# Designing an antibody against a charged and hydrophobic face of BolA

This site on the *Escherichia coli* transcriptional regulator BolA poses a mixed chemical problem. Arginines lie beside exposed aromatic and aliphatic side chains, with acidic residues nearby. A binder has to cover the oily surface while compensating any charged group that it takes away from water.

BolA sequence: MMIRERIEEKLRAAFQPVFLEVVDESYRHNVPAGSESHFKVVLVSDRFTGERFLNRHRMIYSTLAEELSTTVHALALHTYTIKEWEGLQDTVFASPPCRGAGSIA

Starting antibody Fv: VH: EVQLVQSGAEVKKPGASVKVSCKASGYTFTRHFIHWVRQAPGQGLEWIGYISPIEDYTTYRRKFQGRVTMTADTSTSTVYMELSSLRSEDTAVYYCARDSSLFYPDEGFAYWGQGTLVTVSS VL: DVQVTQSPSSLSASVGDRVTITCRSSQSLNFFNLFDALSWYLHKPGKAPQLLIYEASNLESGVPDRFSGSGSGTDFTLTISSLQPEDFATYYCQQYLDDPLTFGQGTKVEIK

Computed backbone of the complex, before any changes:
Amino acid sequence: MMIRERIEEKLRAAFQPVFLEVVDESYRHNVPAGSESHFKVVLVSDRFTGERFLNRHRMIYSTLAEELSTTVHALALHTYTIKEWEGLQDTVFASPPCRGAGSIA
Amino acid sequence: EVQLVQSGAEVKKPGASVKVSCKASGYTFTRHFIHWVRQAPGQGLEWIGYISPIEDYTTYRRKFQGRVTMTADTSTSTVYMELSSLRSEDTAVYYCARDSSLFYPDEGFAYWGQGTLVTVSS
Amino acid sequence: DVQVTQSPSSLSASVGDRVTITCRSSQSLNFFNLFDALSWYLHKPGKAPQLLIYEASNLESGVPDRFSGSGSGTDFTLTISSLQPEDFATYYCQQYLDDPLTFGQGTKVEIK
Repeated sequence: MMIRERIEEKLRAAFQPVFLEVVDESYRHNVPAGSESHFKVVLVSDRFTGERFLNRHRMIYSTLAEELSTTVHALALHTYTIKEWEGLQDTVFASPPCRGAGSIA
Repeated sequence: EVQLVQSGAEVKKPGASVKVSCKASGYTFTRHFIHWVRQAPGQGLEWIGYISPIEDYTTYRRKFQGRVTMTADTSTSTVYMELSSLRSEDTAVYYCARDSSLFYPDEGFAYWGQGTLVTVSS
Repeated sequence: DVQVTQSPSSLSASVGDRVTITCRSSQSLNFFNLFDALSWYLHKPGKAPQLLIYEASNLESGVPDRFSGSGSGTDFTLTISSLQPEDFATYYCQQYLDDPLTFGQGTKVEIK
């Protein structure tokens, strides 16, 4: 099973998301081809209601602890509740820049 | 640019309530949480709680539970913190602060309001 | 609740001095071996706190590189390599791993 597919299965089971996108972005990084080490995740779930972003990241990192301990080096997480998602006009988010790049519009 | 502009200083008697506003600009108001932090004279910084403006969901530090209420008005991009049953030890400068980037789980507060002095005296 | 305790409570220093401030946490602040959830702030009377360091060691944009953060787990240090006149202030560490978010008691850096 591809690492991307495994991530997708685990996140669906843990969060019952209304929307989930898991994209292998390893090609954007200086890593060997086929590494499956850098992923973008967009996850929309009411499991995040009332949770500040560190807590949402903790929930995802805990779910993917095995993958993070072996092959996955980085997760670019875009987490939303249903209300947060419905309030957006954007359909795509880029992987995060380095800290200190400024505010998100 | 991101700005948080707070309401002006307040003088209150013990037992009263105070409502401090924090008007946000320069970012999408509903995509970030607002925290409140206070500093009493001669004391350190003390976290009070946070609000999710779009969920209208709040979390308060236990010592403030039952006396603090945070609300958000998305039409004006403004958060309010109301503290009731005021005591002299509630005299402090109250700050609002925005949480960090959606992309990183760093909760460092890079953006703060200018502070609101609330004085509780007989 | 996670407690963070600073040392010293105050210190006197001259312009040009190297200053170190420690922060100890009652629990590990390590987040999945990716970073430590600790920030450092500078605070002057009449002004809002200013973020200096996030994730224990990352310098916030616009902060001079004489400021640095180090440590991991439960023990952290803020260092000012050469104290400048504008650095006389009170410094706070803050953990953000768990609710409630908690600040250290502060360290006042005064002119000798």

All structures and outcomes here are computed predictions, and none has been checked by experiment. Antibody residues are marked HC (heavy chain) or LC (light chain) and numbered sequentially along each chain; unmarked residues are BolA's. Each round mutates the best design so far and is compared with it.

## The light-chain CDR3 and the heavy-chain rim

Problem 1. What does HC S100R in CDR-H3 do together with LC L97D/D98L in CDR-L3?

Solution. Predicted affinity increases, and all three mutations are kept. LC D97 retains the backbone hydrogen bonds to R52 and R58 and takes over the R58 salt bridge from LC position 98, where leucine only grazes both arginines. HC R100 finds no steady partner. The acid may be better placed, but no mutation is isolated.

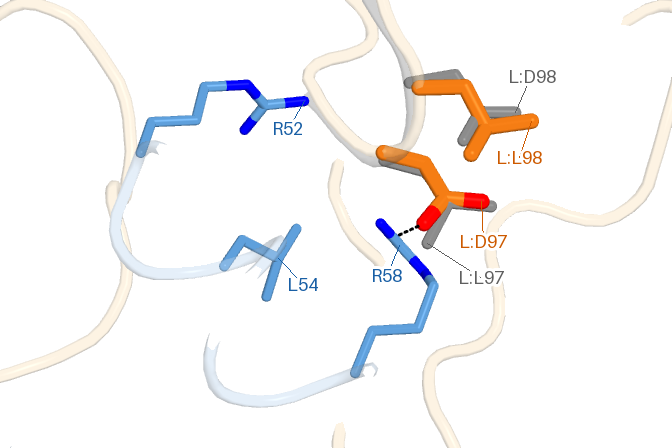
LC L97D/D98L near R52, L54 and R58, with old side chains gray, new ones orange and BolA residues blue. These views use one predicted model apiece and draw its polar contacts as dashes; a bond that most other predictions lack is treated as absent in the text.

Problem 2. What follows from neutralizing a CDR-L3 acid with LC D99Q?

Solution. The design is predicted to bind slightly better and is carried forward. Glutamine replaces the R52 salt bridge with hydrogen bonds to R52 and N55 and lies against the arginine, which may repay the lost charge.

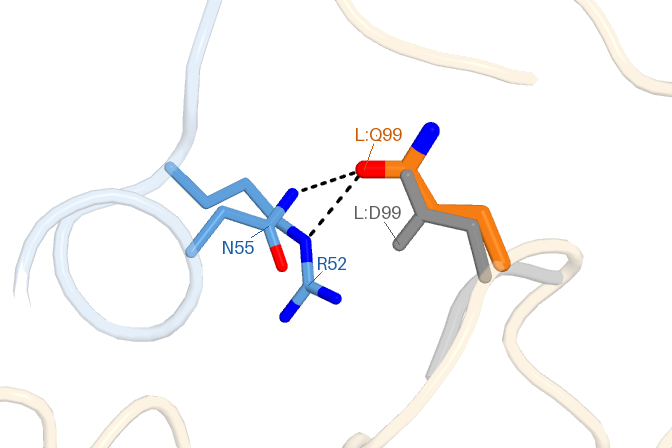
LC D99Q beside R52 and N55.

Problem 3. How does HC R31H/Y104E, in CDR-H1 and CDR-H3, fare?

Solution. It is expected to enhance affinity slightly, and both mutations stay. Before and after, HC position 31 only brushes the surface around L88, and HC position 104 skims F53. The benefit may be indirect, since HC F103 gains contact with E84 and L88.

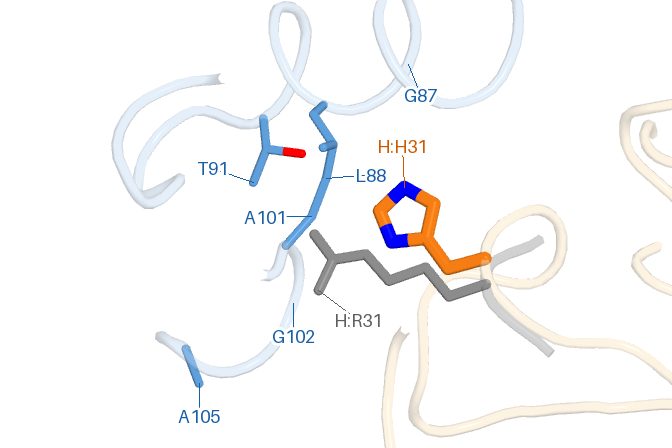
HC R31H near G87, L88 and T91.

Problem 4. What happens when HC H31L joins LC A37R in CDR-L1?

Solution. Predicted affinity decreases sharply, and the pair is dropped. Both original residues made only faint contact, the alanine with L54. The mutant cannot be placed reliably on BolA, so contacts offer no explanation.

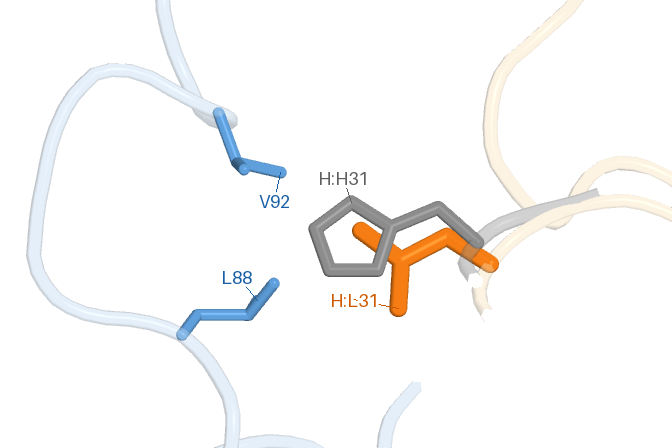
HC H31L near L88 and V92, with the old binder laid onto the new pose.

Problem 5. What does returning an acid to CDR-L3 with LC L98E do?

Solution. It is predicted to be probably harmful, so leucine stays. Leucine lightly touched R52 and R58, whereas glutamate just reaches R52 and forms no salt bridge. Nearness to arginine apparently does not ensure useful pairing.

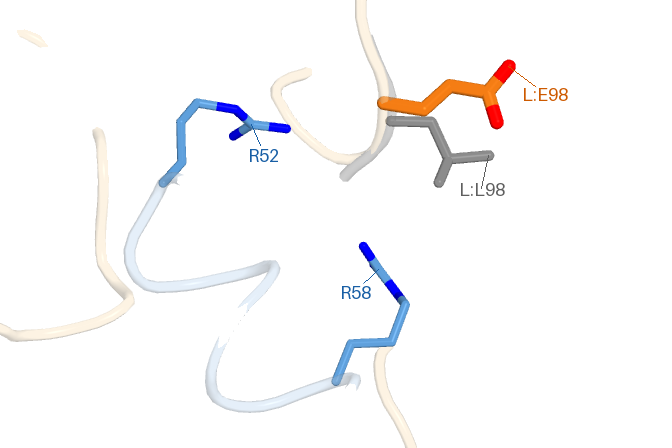
LC L98E beside R52 and R58.

## The heavy-chain loops

Problem 6. How do two tyrosines, HC H31Y/E104Y, affect the design?

Solution. It is predicted to bind worse and is set aside. Replacing marginal contacts, HC Y31 rests against E84, G87 and L88 and hydrogen-bonds to the G87 backbone, while HC Y104 meets P96 and bonds to the A94 backbone. HC F103 loses E84, but the contacts do not clearly explain the decline.

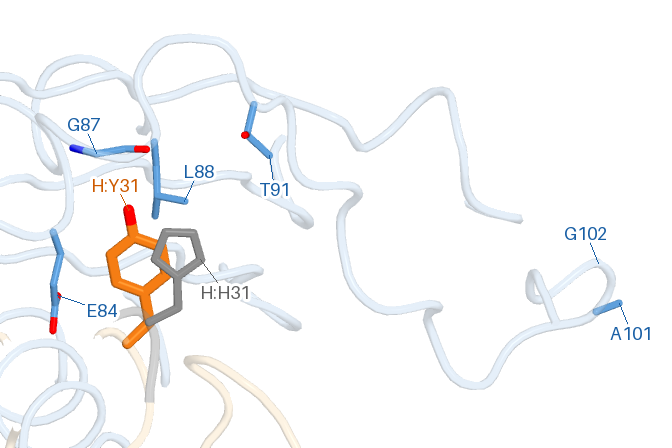
HC H31Y near E84, G87 and L88.

Problem 7. What if HC E104Y comes instead with HC E55D in CDR-H2?

Solution. Predicted affinity is about unchanged, and neither is adopted. The shorter acid keeps T49 but loses K83 and the T81 hydrogen bond. It also escapes the like charge of E84, so losses and relief may cancel. The tyrosine makes only glancing contact.

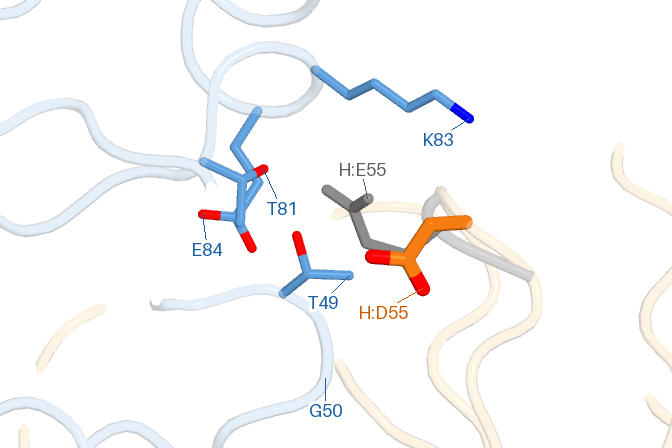
HC E55D among T49, T81, K83 and E84.

Problem 8. What comes of replacing two CDR-H2 rings through HC Y50Q/Y57V?

Solution. The change is predicted to be harmless, though it is not kept. Glutamine loses the hydrogen bond to the G50 backbone but still lies against R52, and valine still covers G50. Neither ring seems essential.

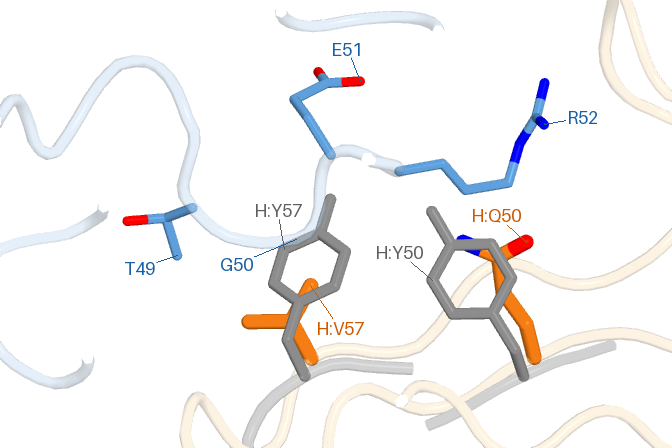
HC Y50Q/Y57V along the BolA loop from T49 to R52.

Problem 9. How does the aromatic set HC H31Y/E104F/E107W fare?

Solution. It is expected to reduce affinity greatly and is discarded. HC E107, in CDR-H3, formed a salt bridge with R52 and hydrogen bonds to the F53 and L54 backbone. Tryptophan offers only packing. HC Y31 engages G87 and L88, and HC F104 meets F53 and R99, but HC F103 loses F53, Y80 and E84. Losing the carboxylate is a plausible cause, although it is not isolated.

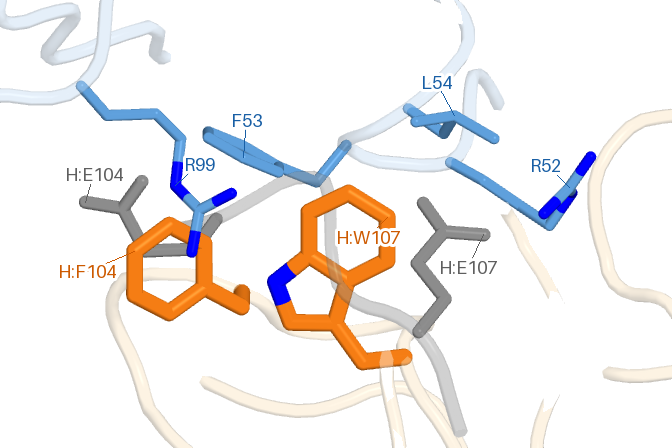
HC E104F/E107W near R52, F53, L54 and R99.

## Around F53 and the adjoining helix

Problem 10. What does LC E60A do in CDR-L2?

Solution. It is predicted to be helpful and is kept. Neither side chain contacts BolA steadily. Elsewhere, HC R100 and HC L102 settle onto F53, while HC F103 leaves F53 and L88 and HC P105 leaves L54. The effect appears indirect, and its cause is unclear.

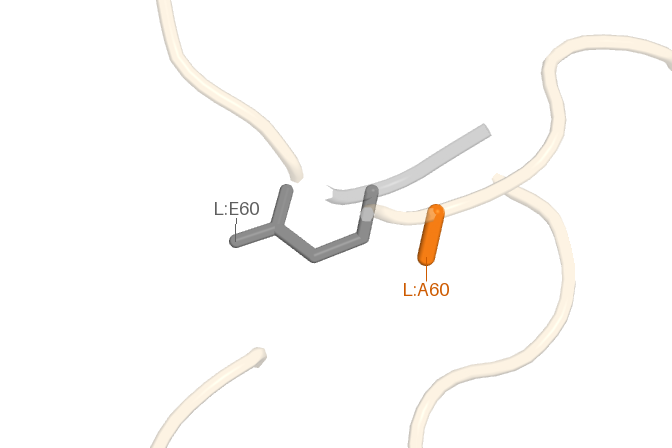
LC E60A, with no BolA residue close enough to draw.

Problem 11. How does the isomeric swap HC L102I in CDR-H3 fare?

Solution. Predicted affinity decreases, so leucine remains. Leucine lay against F53, whereas isoleucine meets E84. Branching nearer the backbone may keep it from fitting the aromatic ring.

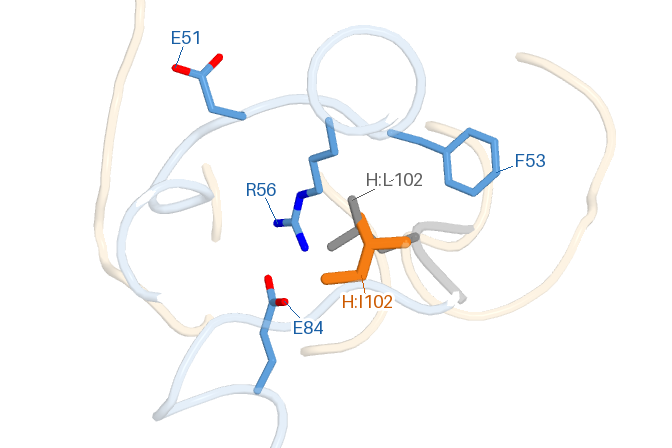
HC L102I near F53 and E84.

Problem 12. What results from HC R100W with LC F31D in CDR-L1?

Solution. The design is predicted to bind far worse and is dropped. LC F31 spanned L54, H57, R58 and Y61, but aspartate keeps only R58, forming a salt bridge. Tryptophan retains F53 and adds L54. A charge pair probably cannot replace the ring's broad coverage, though tryptophan may share the blame.

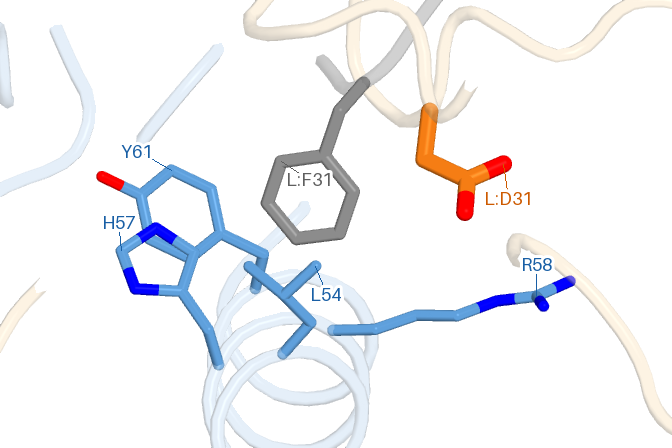
LC F31D facing L54, H57, R58 and Y61.

Problem 13. What about LC F31D/F32I/F35V, all in CDR-L1?

Solution. Predicted affinity falls steeply, and the phenylalanines stay. Together they covered L54, H57, R58 and Y61. Now the pose shifts: aspartate scarcely reaches R58, isoleucine meets A105 and valine grazes S103. As a group, the rings seem to seat the antibody on this helix.

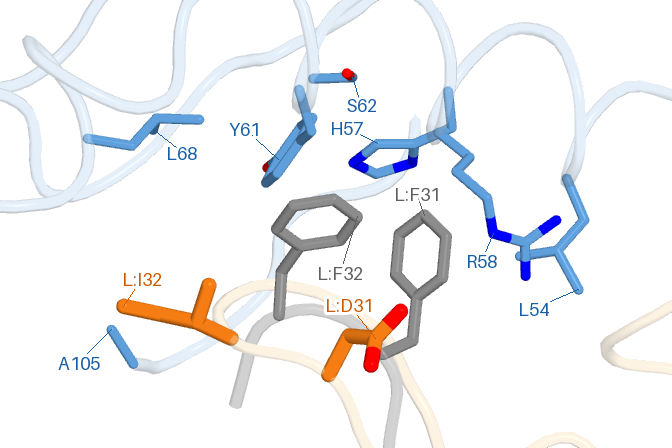
LC F31D/F32I with L54, R58, Y61 and A105.

Problem 14. What does removing a side chain with HC R100G do?

Solution. It is predicted to be harmful, so arginine is retained. Arginine lay against F53, and glycine makes no lasting contact. A long cationic side chain plausibly suits that ring.

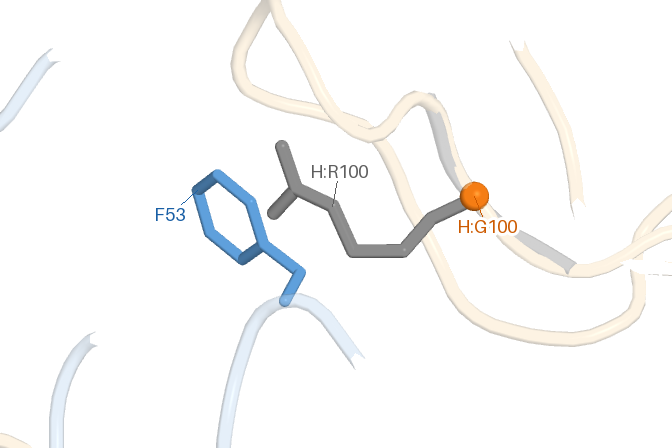
HC R100G beside F53.

Problem 15. How does HC R31H fare in reverse, within HC H31R/I54L/R100S?

Solution. The set is expected to reduce affinity and is not kept. HC position 31 remains peripheral, and HC L54 in CDR-H2 preserves contact with K83 and E84. Serine loses F53, echoing the glycine result. HC L102 also leaves F53, and CDR-L3 loses its backbone bonds to R52, so the cause may be shared.

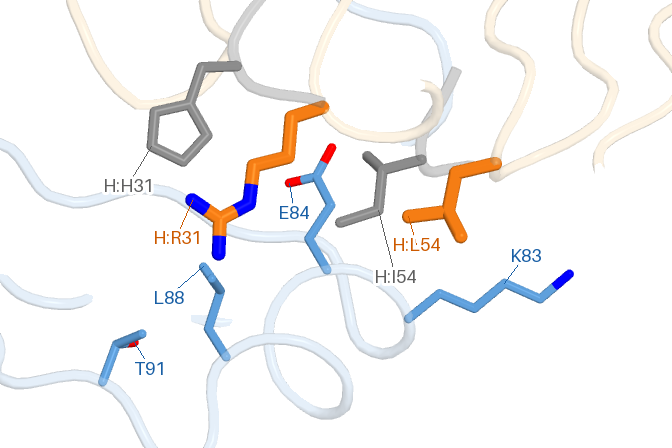
HC H31R/I54L near K83, E84, L88 and T91.

## The loop from T49 to R52

Problem 16. What follows from HC R100G/E104Y with LC Q99D?

Solution. The design is predicted to bind worse and is set aside. Aspartate trades glutamine's hydrogen bond and packing at R52 for a salt bridge, and bonds to N55. HC position 104 stays out of steady contact, while glycine only skims F53. That glycine, predicted harmful alone, may account for the decline.

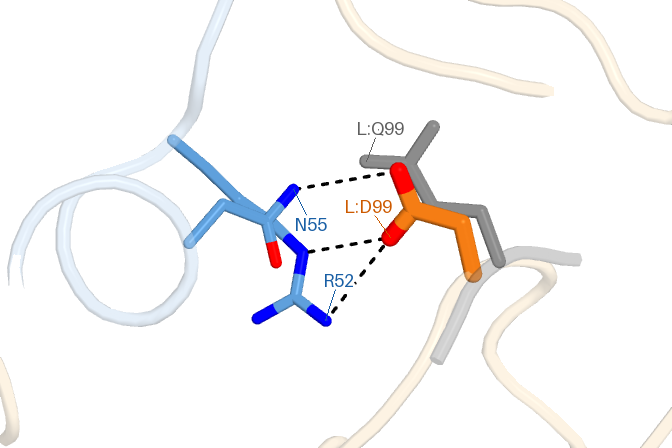
LC Q99D beside R52 and N55.

Problem 17. What does HC Y57N do in CDR-H2?

Solution. Predicted affinity holds about level, and tyrosine stays. Asparagine touches T49 and G50 just as the ring did, suggesting that this contact asks little of a side chain.

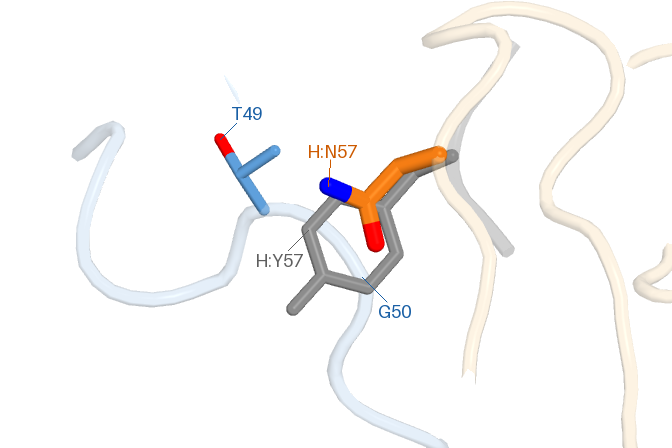
HC Y57N against T49 and G50.

Problem 18. How does HC Y50Q/Y57K fare with LC Q99E?

Solution. The combination is predicted to be harmless but is not adopted. HC Q50 again keeps R52 without the G50 hydrogen bond, and lysine preserves contact with T49 and G50. LC E99 lies along R52 as glutamine did, now with a salt bridge to it and a hydrogen bond to N55. These exchanges appear to balance.

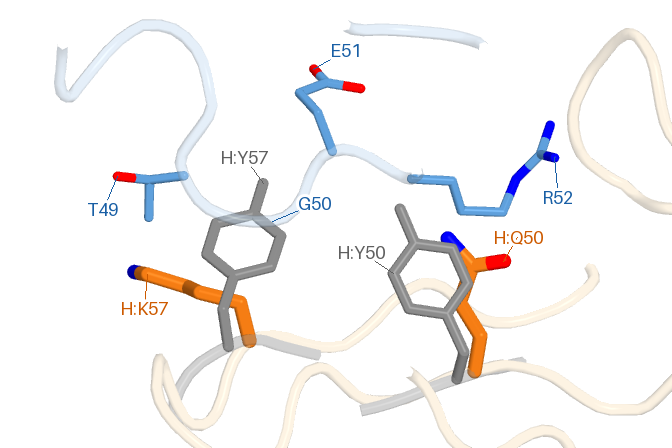
HC Y50Q/Y57K along T49, G50, E51 and R52.

## What BolA wants from a binder

The best design overall comes from round 10 and is predicted to bind far better than the start. It carries HC R31H/S100R/Y104E and LC E60A/L97D/D98L/D99Q.

Final sequence: VH: EVQLVQSGAEVKKPGASVKVSCKASGYTFTHHFIHWVRQAPGQGLEWIGYISPIEDYTTYRRKFQGRVTMTADTSTSTVYMELSSLRSEDTAVYYCARDRSLFEPDEGFAYWGQGTLVTVSS VL: DVQVTQSPSSLSASVGDRVTITCRSSQSLNFFNLFDALSWYLHKPGKAPQLLIYEASNLASGVPDRFSGSGSGTDFTLTISSLQPEDFATYYCQQYDLQPLTFGQGTKVEIK

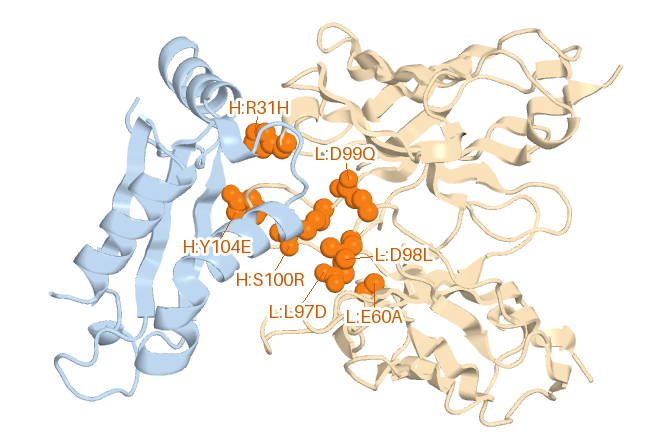
The final complex, with BolA pale blue, the antibody pale orange and side chains that differ from the start as orange spheres.

The predictions favor aromatic coverage of the helix from L54 to Y61 by LC F31, LC F32 and LC F35, and they favor arginine at HC 100 and leucine at HC 102 against F53. Around R52 and R58, they favor the backbone bonds of CDR-L3, with aspartate at LC 97, probably leucine at LC 98 and a long polar side chain at LC 99. Away from the contact surface, alanine is preferred to glutamate at LC 60.

CDR-H2 covers the T49 to R52 loop and reaches K83 and E84, but it appears tolerant at HC 50, HC 55 and HC 57. The predictions argue against stripping the CDR-L1 rings, shortening HC R100, using isoleucine at HC 102, or placing aromatics at both HC 31 and HC 104, especially when the acid at HC 107 is also lost. An added salt bridge or extra contact does not by itself raise predicted affinity.